User: The target is L-rhamnose mutarotase from Actinomycetes: MVSTPTVDQILNDTTQKSDSRCGFVLRVREDKLDEYLQAHCHVWEEMRDALSRSGWRNYSLFVDPETAVVFGYFEADDVWQAMNCMENEEINTKWQAEMAQYFVQPDGGTNYFLSQYFYLQ

The starting nanobody, numbered sequentially like the target, is: EVQLVESGGGLVQPGGSLRLSCAASGFRIRRHNLSWVRQAPGKGLEWIGRIWFNGRTKYNPSLQSLVTISRDNSKNTLYLQMNSLRAEDTATYYCARDDNLFLPELAYWGQGTTVTVSS

Backbone model:
Amino acid sequence: MVSTPTVDQILNDTTQKSDSRCGFVLRVREDKLDEYLQAHCHVWEEMRDALSRSGWRNYSLFVDPETAVVFGYFEADDVWQAMNCMENEEINTKWQAEMAQYFVQPDGGTNYFLSQYFYLQ
Amino acid sequence: EVQLVESGGGLVQPGGSLRLSCAASGFRIRRHNLSWVRQAPGKGLEWIGRIWFNGRTKYNPSLQSLVTISRDNSKNTLYLQMNSLRAEDTATYYCARDDNLFLPELAYWGQGTTVTVSS
Repeated sequence: MVSTPTVDQILNDTTQKSDSRCGFVLRVREDKLDEYLQAHCHVWEEMRDALSRSGWRNYSLFVDPETAVVFGYFEADDVWQAMNCMENEEINTKWQAEMAQYFVQPDGGTNYFLSQYFYLQ
Repeated sequence: EVQLVESGGGLVQPGGSLRLSCAASGFRIRRHNLSWVRQAPGKGLEWIGRIWFNGRTKYNPSLQSLVTISRDNSKNTLYLQMNSLRAEDTATYYCARDDNLFLPELAYWGQGTTVTVSS
């Protein structure tokens, strides 16, 4: 048997990932999940405009209400550029400061990006 | 506890090379974006470059030919390779977690490591 490649080797070398797709995880406090979801019923118009202006498309947030884990996914022409543009938006800084109270760590320290390993067109 | 600890600074001759290290603890660097930033004496912060969670890099255009950012996920360590050093590269060098998408500004910084370029 040939040796099994490491997780890092598989993820670094895969052709299944793309510069056009990005997934991430937000760790929300279970005791504040309802307030967090309520805040997303009326996302600030300025924040919506910033997302569109930054090139974010097909942006979806999914939640497991049993664990308060939120999975985010979006597409863009270049997700790295789209993230950089959004990070430079003043309204994103304000939105993230407002949302910080809901995360397991208020500074968002338990939130993280995911690696894509499979894609079927 | 999230910590970032830079090392590898020191005195180097003009034209020399140096590799800085940033040891991370309390999180996995594979999951996050990271930046190198420097501050020359009496000057403001200058962004050097960023490495995204998947290993893609982007550099300050003025420094792109002189620097390379890399990482070793198994050692949870970020690196900055600097070449052809000049006196103007004398500065304190910092690494930072650069997930501004989730955090207001660069919330986690190292203490810095000082590089002096001098004959």

Reply: All structures and outcomes here are predicted rather than measured, and real binding may differ.

User: What does Phe102Ser in the binder's CDR3 do?

Reply: Predicted affinity falls, so the starting design remains the incumbent. Phe102 lies against target Phe24, Leu26, Asn111, Tyr112 and Phe113, whereas serine finds no lasting partner and the pose shifts. A small polar side chain probably cannot cover this largely hydrophobic patch.

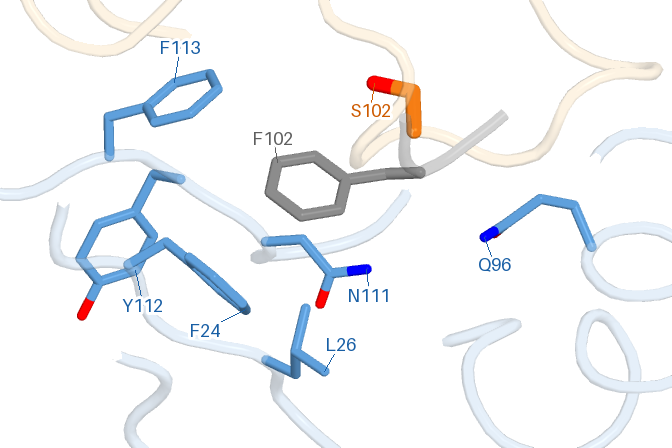
Phe102Ser beside target Phe24, Leu26 and Phe113, with the old side chain gray, the new one orange and target residues blue. Here and below, any dashes link polar atoms that lie close in one sampled model; the text follows the consensus of the predictions, so the two can differ.

User: And Phe53Val, in CDR2?

Reply: It is predicted to improve binding and becomes the incumbent. Valine touches target Trp80 and Phe113 just as phenylalanine does, but the binder repositions: its Arg28 gains a salt bridge to target Asp8, and its Phe102 reaches target Trp56. The benefit may come from that rearrangement.

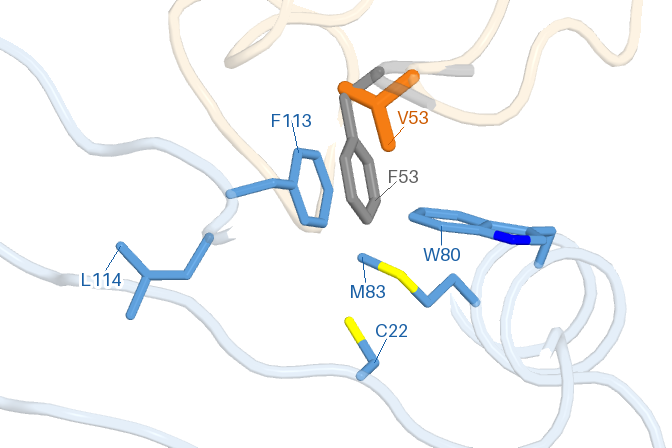
Phe53Val with target Trp80, Met83 and Phe113.

User: How does Phe102Tyr fare?

Reply: Predicted affinity is about the same, and Phe102 stays. In the incumbent, this ring meets target Phe24, Trp56, Met83 and Gln96. Tyrosine keeps Gln96 but otherwise contacts target Leu26, Trp95, Met99 and Phe103, apparently trading one hydrophobic surface for a comparable one.

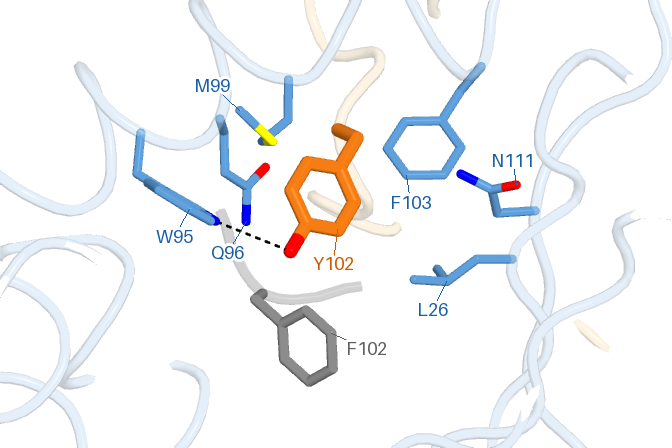
Phe102Tyr near target Trp95, Gln96 and Met99, with the old binder overlaid on the new pose.

User: What about Pro104Val in CDR3?

Reply: Predicted affinity rises, and the substitution is carried forward. Proline rests against target Glu87, while valine only grazes it, so the contacts do not explain the gain. Removing proline's backbone constraint might let the loop settle more comfortably.

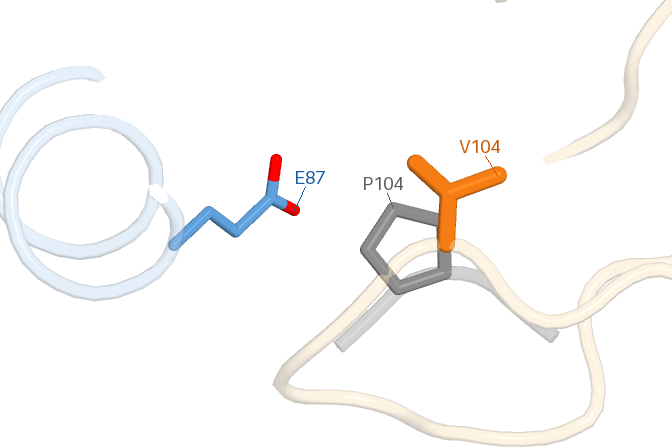
Pro104Val next to target Glu87.

User: What happens on reverting position 53, with Val53Phe?

Reply: Predicted affinity is much lower, so the incumbent keeps valine. Either residue contacts target Trp80 and Phe113, but the mutant loses the salt bridge from binder Arg28 to target Asp8 and a backbone hydrogen bond from binder Asp99 to target Thr110. In this background, the larger ring seems to disturb contacts elsewhere.

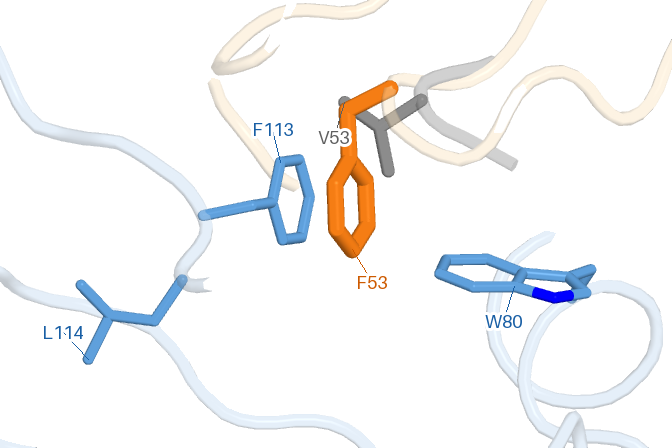
Val53Phe with target Trp80, Phe113 and Leu114.

User: And Arg31Ser in CDR1, Val53Phe in CDR2 and Asp98Pro in CDR3 together?

Reply: This mutant has higher predicted affinity and takes over as the incumbent. Ser31 gives up arginine's contact with target Tyr112, keeps the backbone pairing with target Phe113 and adds a hydrogen bond to that residue's backbone. Phe53 now sits against target Cys22, Met83 and Phe113, a nonpolar setting suited to its ring. Neither aspartate nor proline at binder position 98 touches the target consistently. No single substitution can take the credit, but the effect of Phe53 appears to depend on its background.

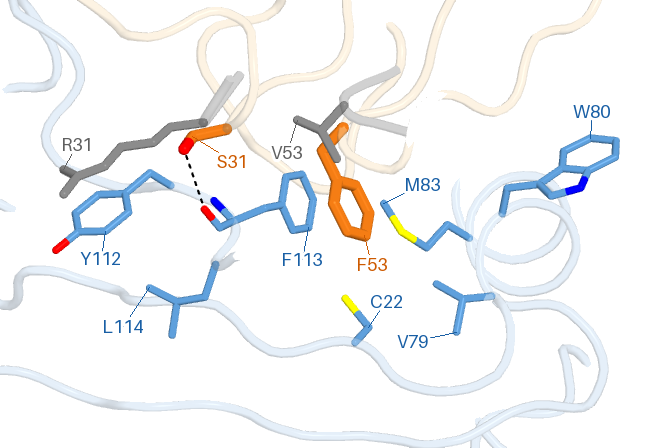
Val53Phe and Arg31Ser with target Cys22, Met83, Tyr112 and Phe113.

User: What about combining Ser31Arg, Arg56Lys and Leu101Ile, one in each CDR?

Reply: Predicted affinity hardly moves, and none is kept. Arg31 regains target Tyr112, Lys56 retains target Trp80 and forms a salt bridge with Asp19, and Ile101 adds target Phe24 and a backbone hydrogen bond to Asn111. Losses elsewhere, including binder Asn54's hydrogen bond to target Asp19, may offset these gains.

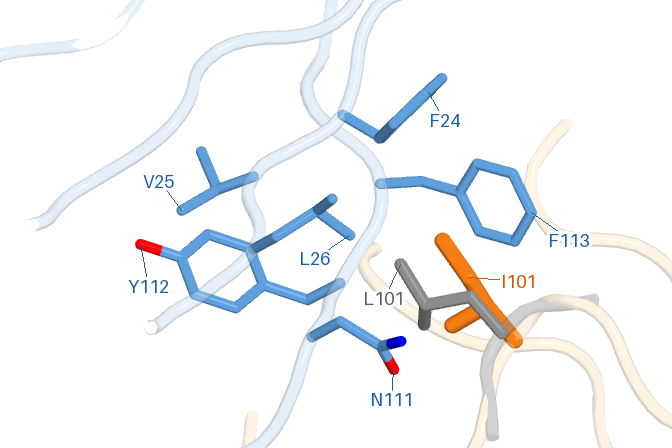
Leu101Ile in the combined mutant, with target Phe24, Asn111 and Phe113.

User: What does Leu103His do in CDR3?

Reply: It is predicted to impair binding, so leucine stays. Leucine lies along target Thr93 and Gln96, but histidine reaches only Gln96, and binder Asn100 loses its hydrogen bond to that glutamine. The more polar ring may fit this helical surface less well.

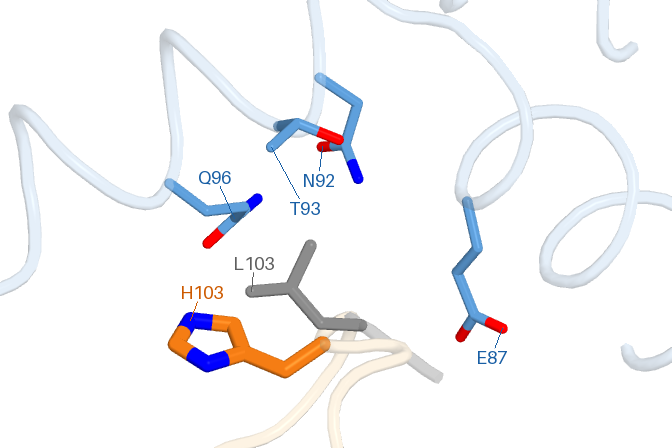
Leu103His beside target Thr93 and Gln96.

User: And Tyr108Phe, at the end of CDR3?

Reply: Predicted affinity is essentially unchanged, and the incumbent stands. Tyrosine only brushes target Pro106 and Asp107, and phenylalanine makes no persistent contact, suggesting that the hydroxyl contributes little.

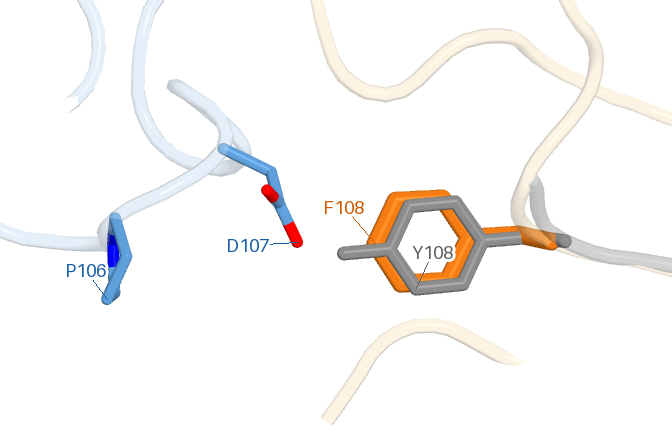
Tyr108Phe with target Pro106 and Asp107.

User: How does Leu101Ile behave on its own?

Reply: It leaves predicted affinity about level and is not adopted. Both isomers contact target Asn111, Tyr112 and Phe113, so the site seems to accept either branching pattern in a hydrophobic side chain of this size.

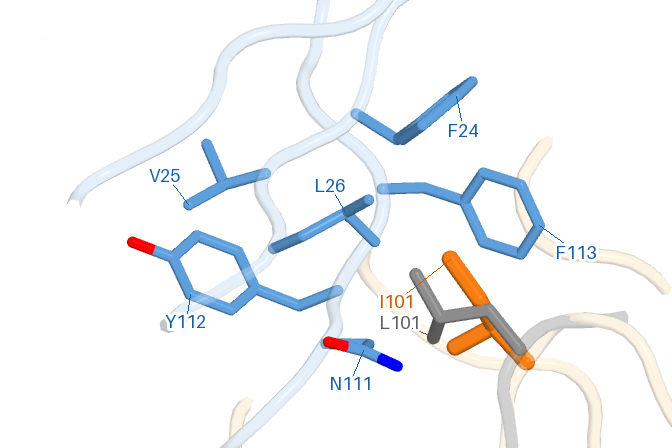
Leu101Ile against target Asn111, Tyr112 and Phe113.

User: What about Ser31Phe?

Reply: Predicted affinity falls, and Ser31 is retained. Phenylalanine preserves the backbone pairing with target Phe113 and leans on that residue, but loses serine's additional hydrogen bond. The added bulk apparently does not repay the loss.

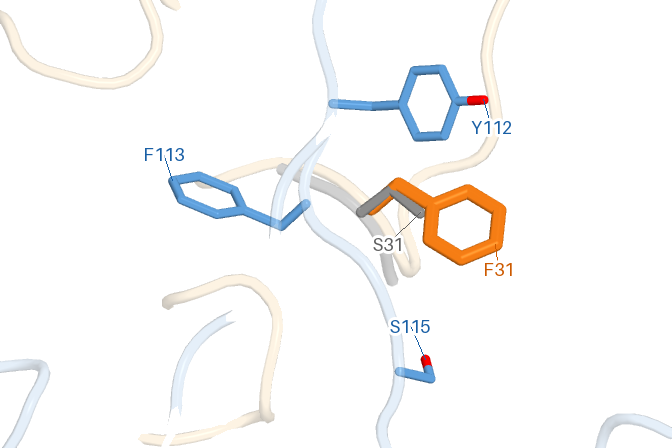
Ser31Phe near target Tyr112, Phe113 and Ser115.

User: And Lys58Phe in CDR2?

Reply: No appreciable change in binding is predicted, so lysine stays. Both residues rest on target Trp80, where the hydrocarbon part of lysine may serve as well as a ring.

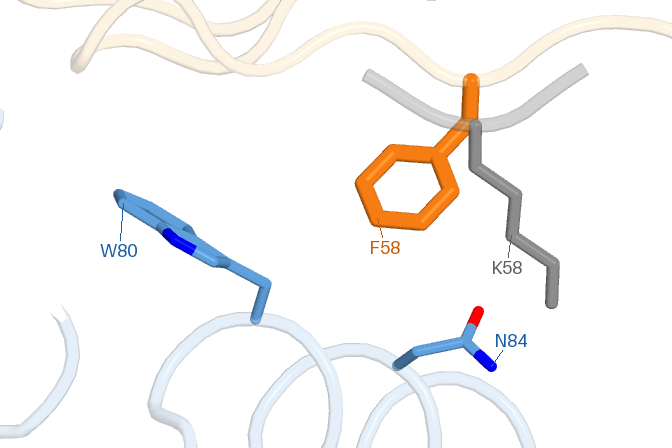
Lys58Phe with target Trp80 and Asn84.

User: What does Arg50Lys do in the same loop?

Reply: Predicted affinity holds steady, and the incumbent keeps arginine. Either side chain forms a salt bridge with target Glu87, so the shape of the positive group seems to matter little.

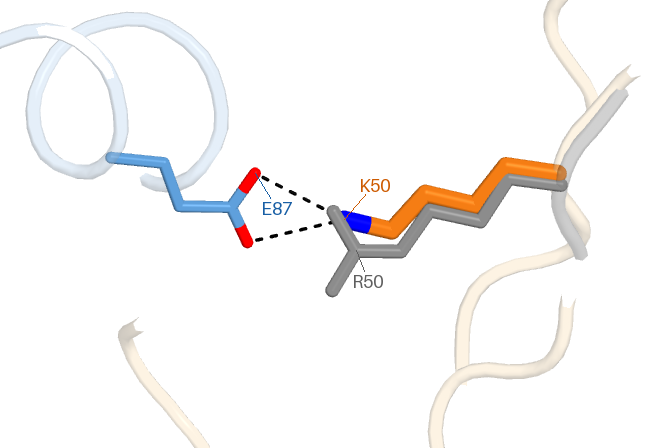
Arg50Lys beside target Glu87.

User: How does Leu101Arg fare?

Reply: Predicted affinity falls sharply, and the mutant is dropped. Arginine contacts target Phe24 in place of Asn111, Tyr112 and Phe113, and binder Arg50 loses its salt bridge to target Glu87. A long, charged side chain is probably hard to accommodate among these aromatic residues.

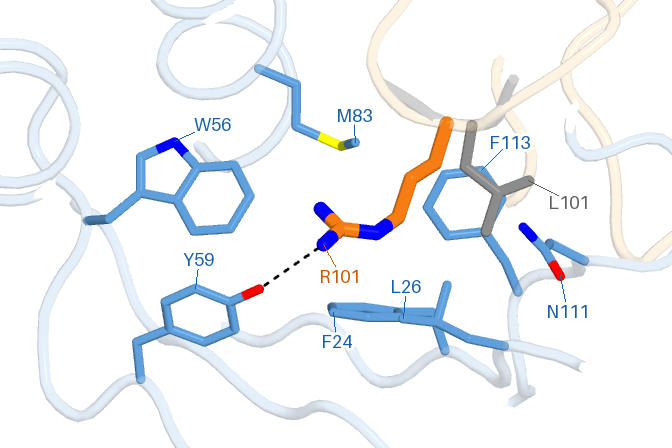
Leu101Arg with target Phe24, Asn111 and Phe113.

User: And Leu101Asn?

Reply: It is predicted to impair binding severely, so Leu101 remains. Asparagine leaves target Tyr112 and Phe113 for target Phe103 and Asp107, hydrogen bonding to the target's Asn111 and Pro106 backbone. These polar bonds seem a poor exchange for leucine's hydrophobic contact.

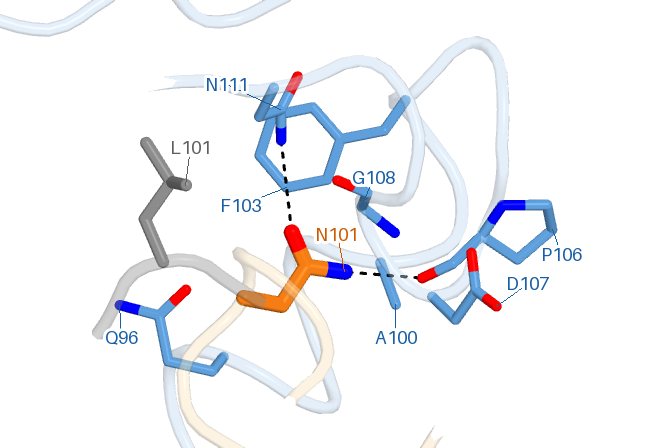
Leu101Asn near target Phe103, Pro106, Asp107 and Asn111, with the old binder overlaid on the new pose.

User: What about His32Phe in CDR1?

Reply: Predicted affinity is similar, and histidine is kept. Both rings meet target Tyr112. Phenylalanine also reaches target Thr110, without evident benefit.

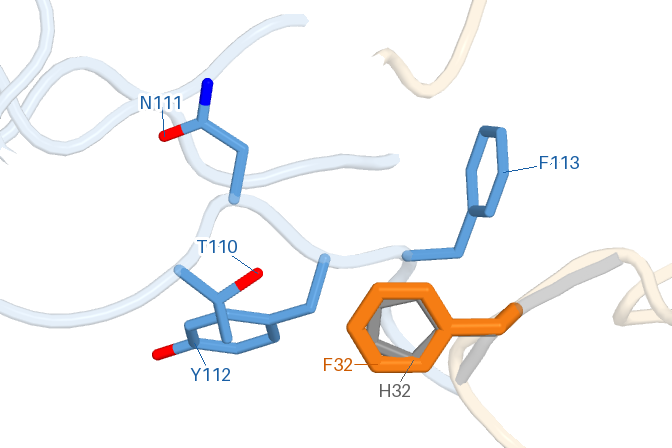
His32Phe with target Thr110 and Tyr112.

User: Which design is best overall?

Reply: The incumbent carrying Arg31Ser, Asp98Pro and Pro104Val, with position 53 back at phenylalanine, has far higher predicted affinity than the start and a confidently modelled interface. Its sequence is: EVQLVESGGGLVQPGGSLRLSCAASGFRIRSHNLSWVRQAPGKGLEWIGRIWFNGRTKYNPSLQSLVTISRDNSKNTLYLQMNSLRAEDTATYYCARPDNLFLVELAYWGQGTTVTVSS

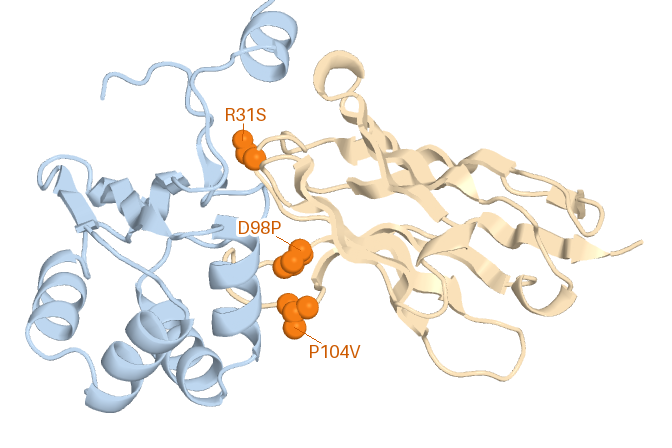
The whole complex, with the target pale blue, the binder pale orange and side chains that differ from the start as orange spheres.

User: What does this target want from a binder?

Reply: The predictions favor a hydrophobic stretch in CDR3. That means leucine or isoleucine at 101 against target Tyr112 and Phe113, an aromatic ring at 102, where phenylalanine meets target Phe24 and Trp56, and leucine at 103 along target Thr93 and Gln96. Valine is preferred to proline at 104, for reasons the contacts leave open.

Around that core, they favor Ser31 hydrogen bonding to the backbone of target Phe113, in combination with binder Phe53 and Pro98. Binder Trp52 covers target Trp80 and Met83, and binder Arg30 pairs with target Asp8, though neither is varied here. Arginine or lysine at 50 complements target Glu87, and binder positions 32, 58 and 108 tolerate phenylalanine without gain.

The predictions argue most strongly against arginine or asparagine at 101, and against restoring Phe53 alone beside Val104, without the accompanying changes at 31 and 98. They also disfavor serine at 102, histidine at 103 and phenylalanine at 31.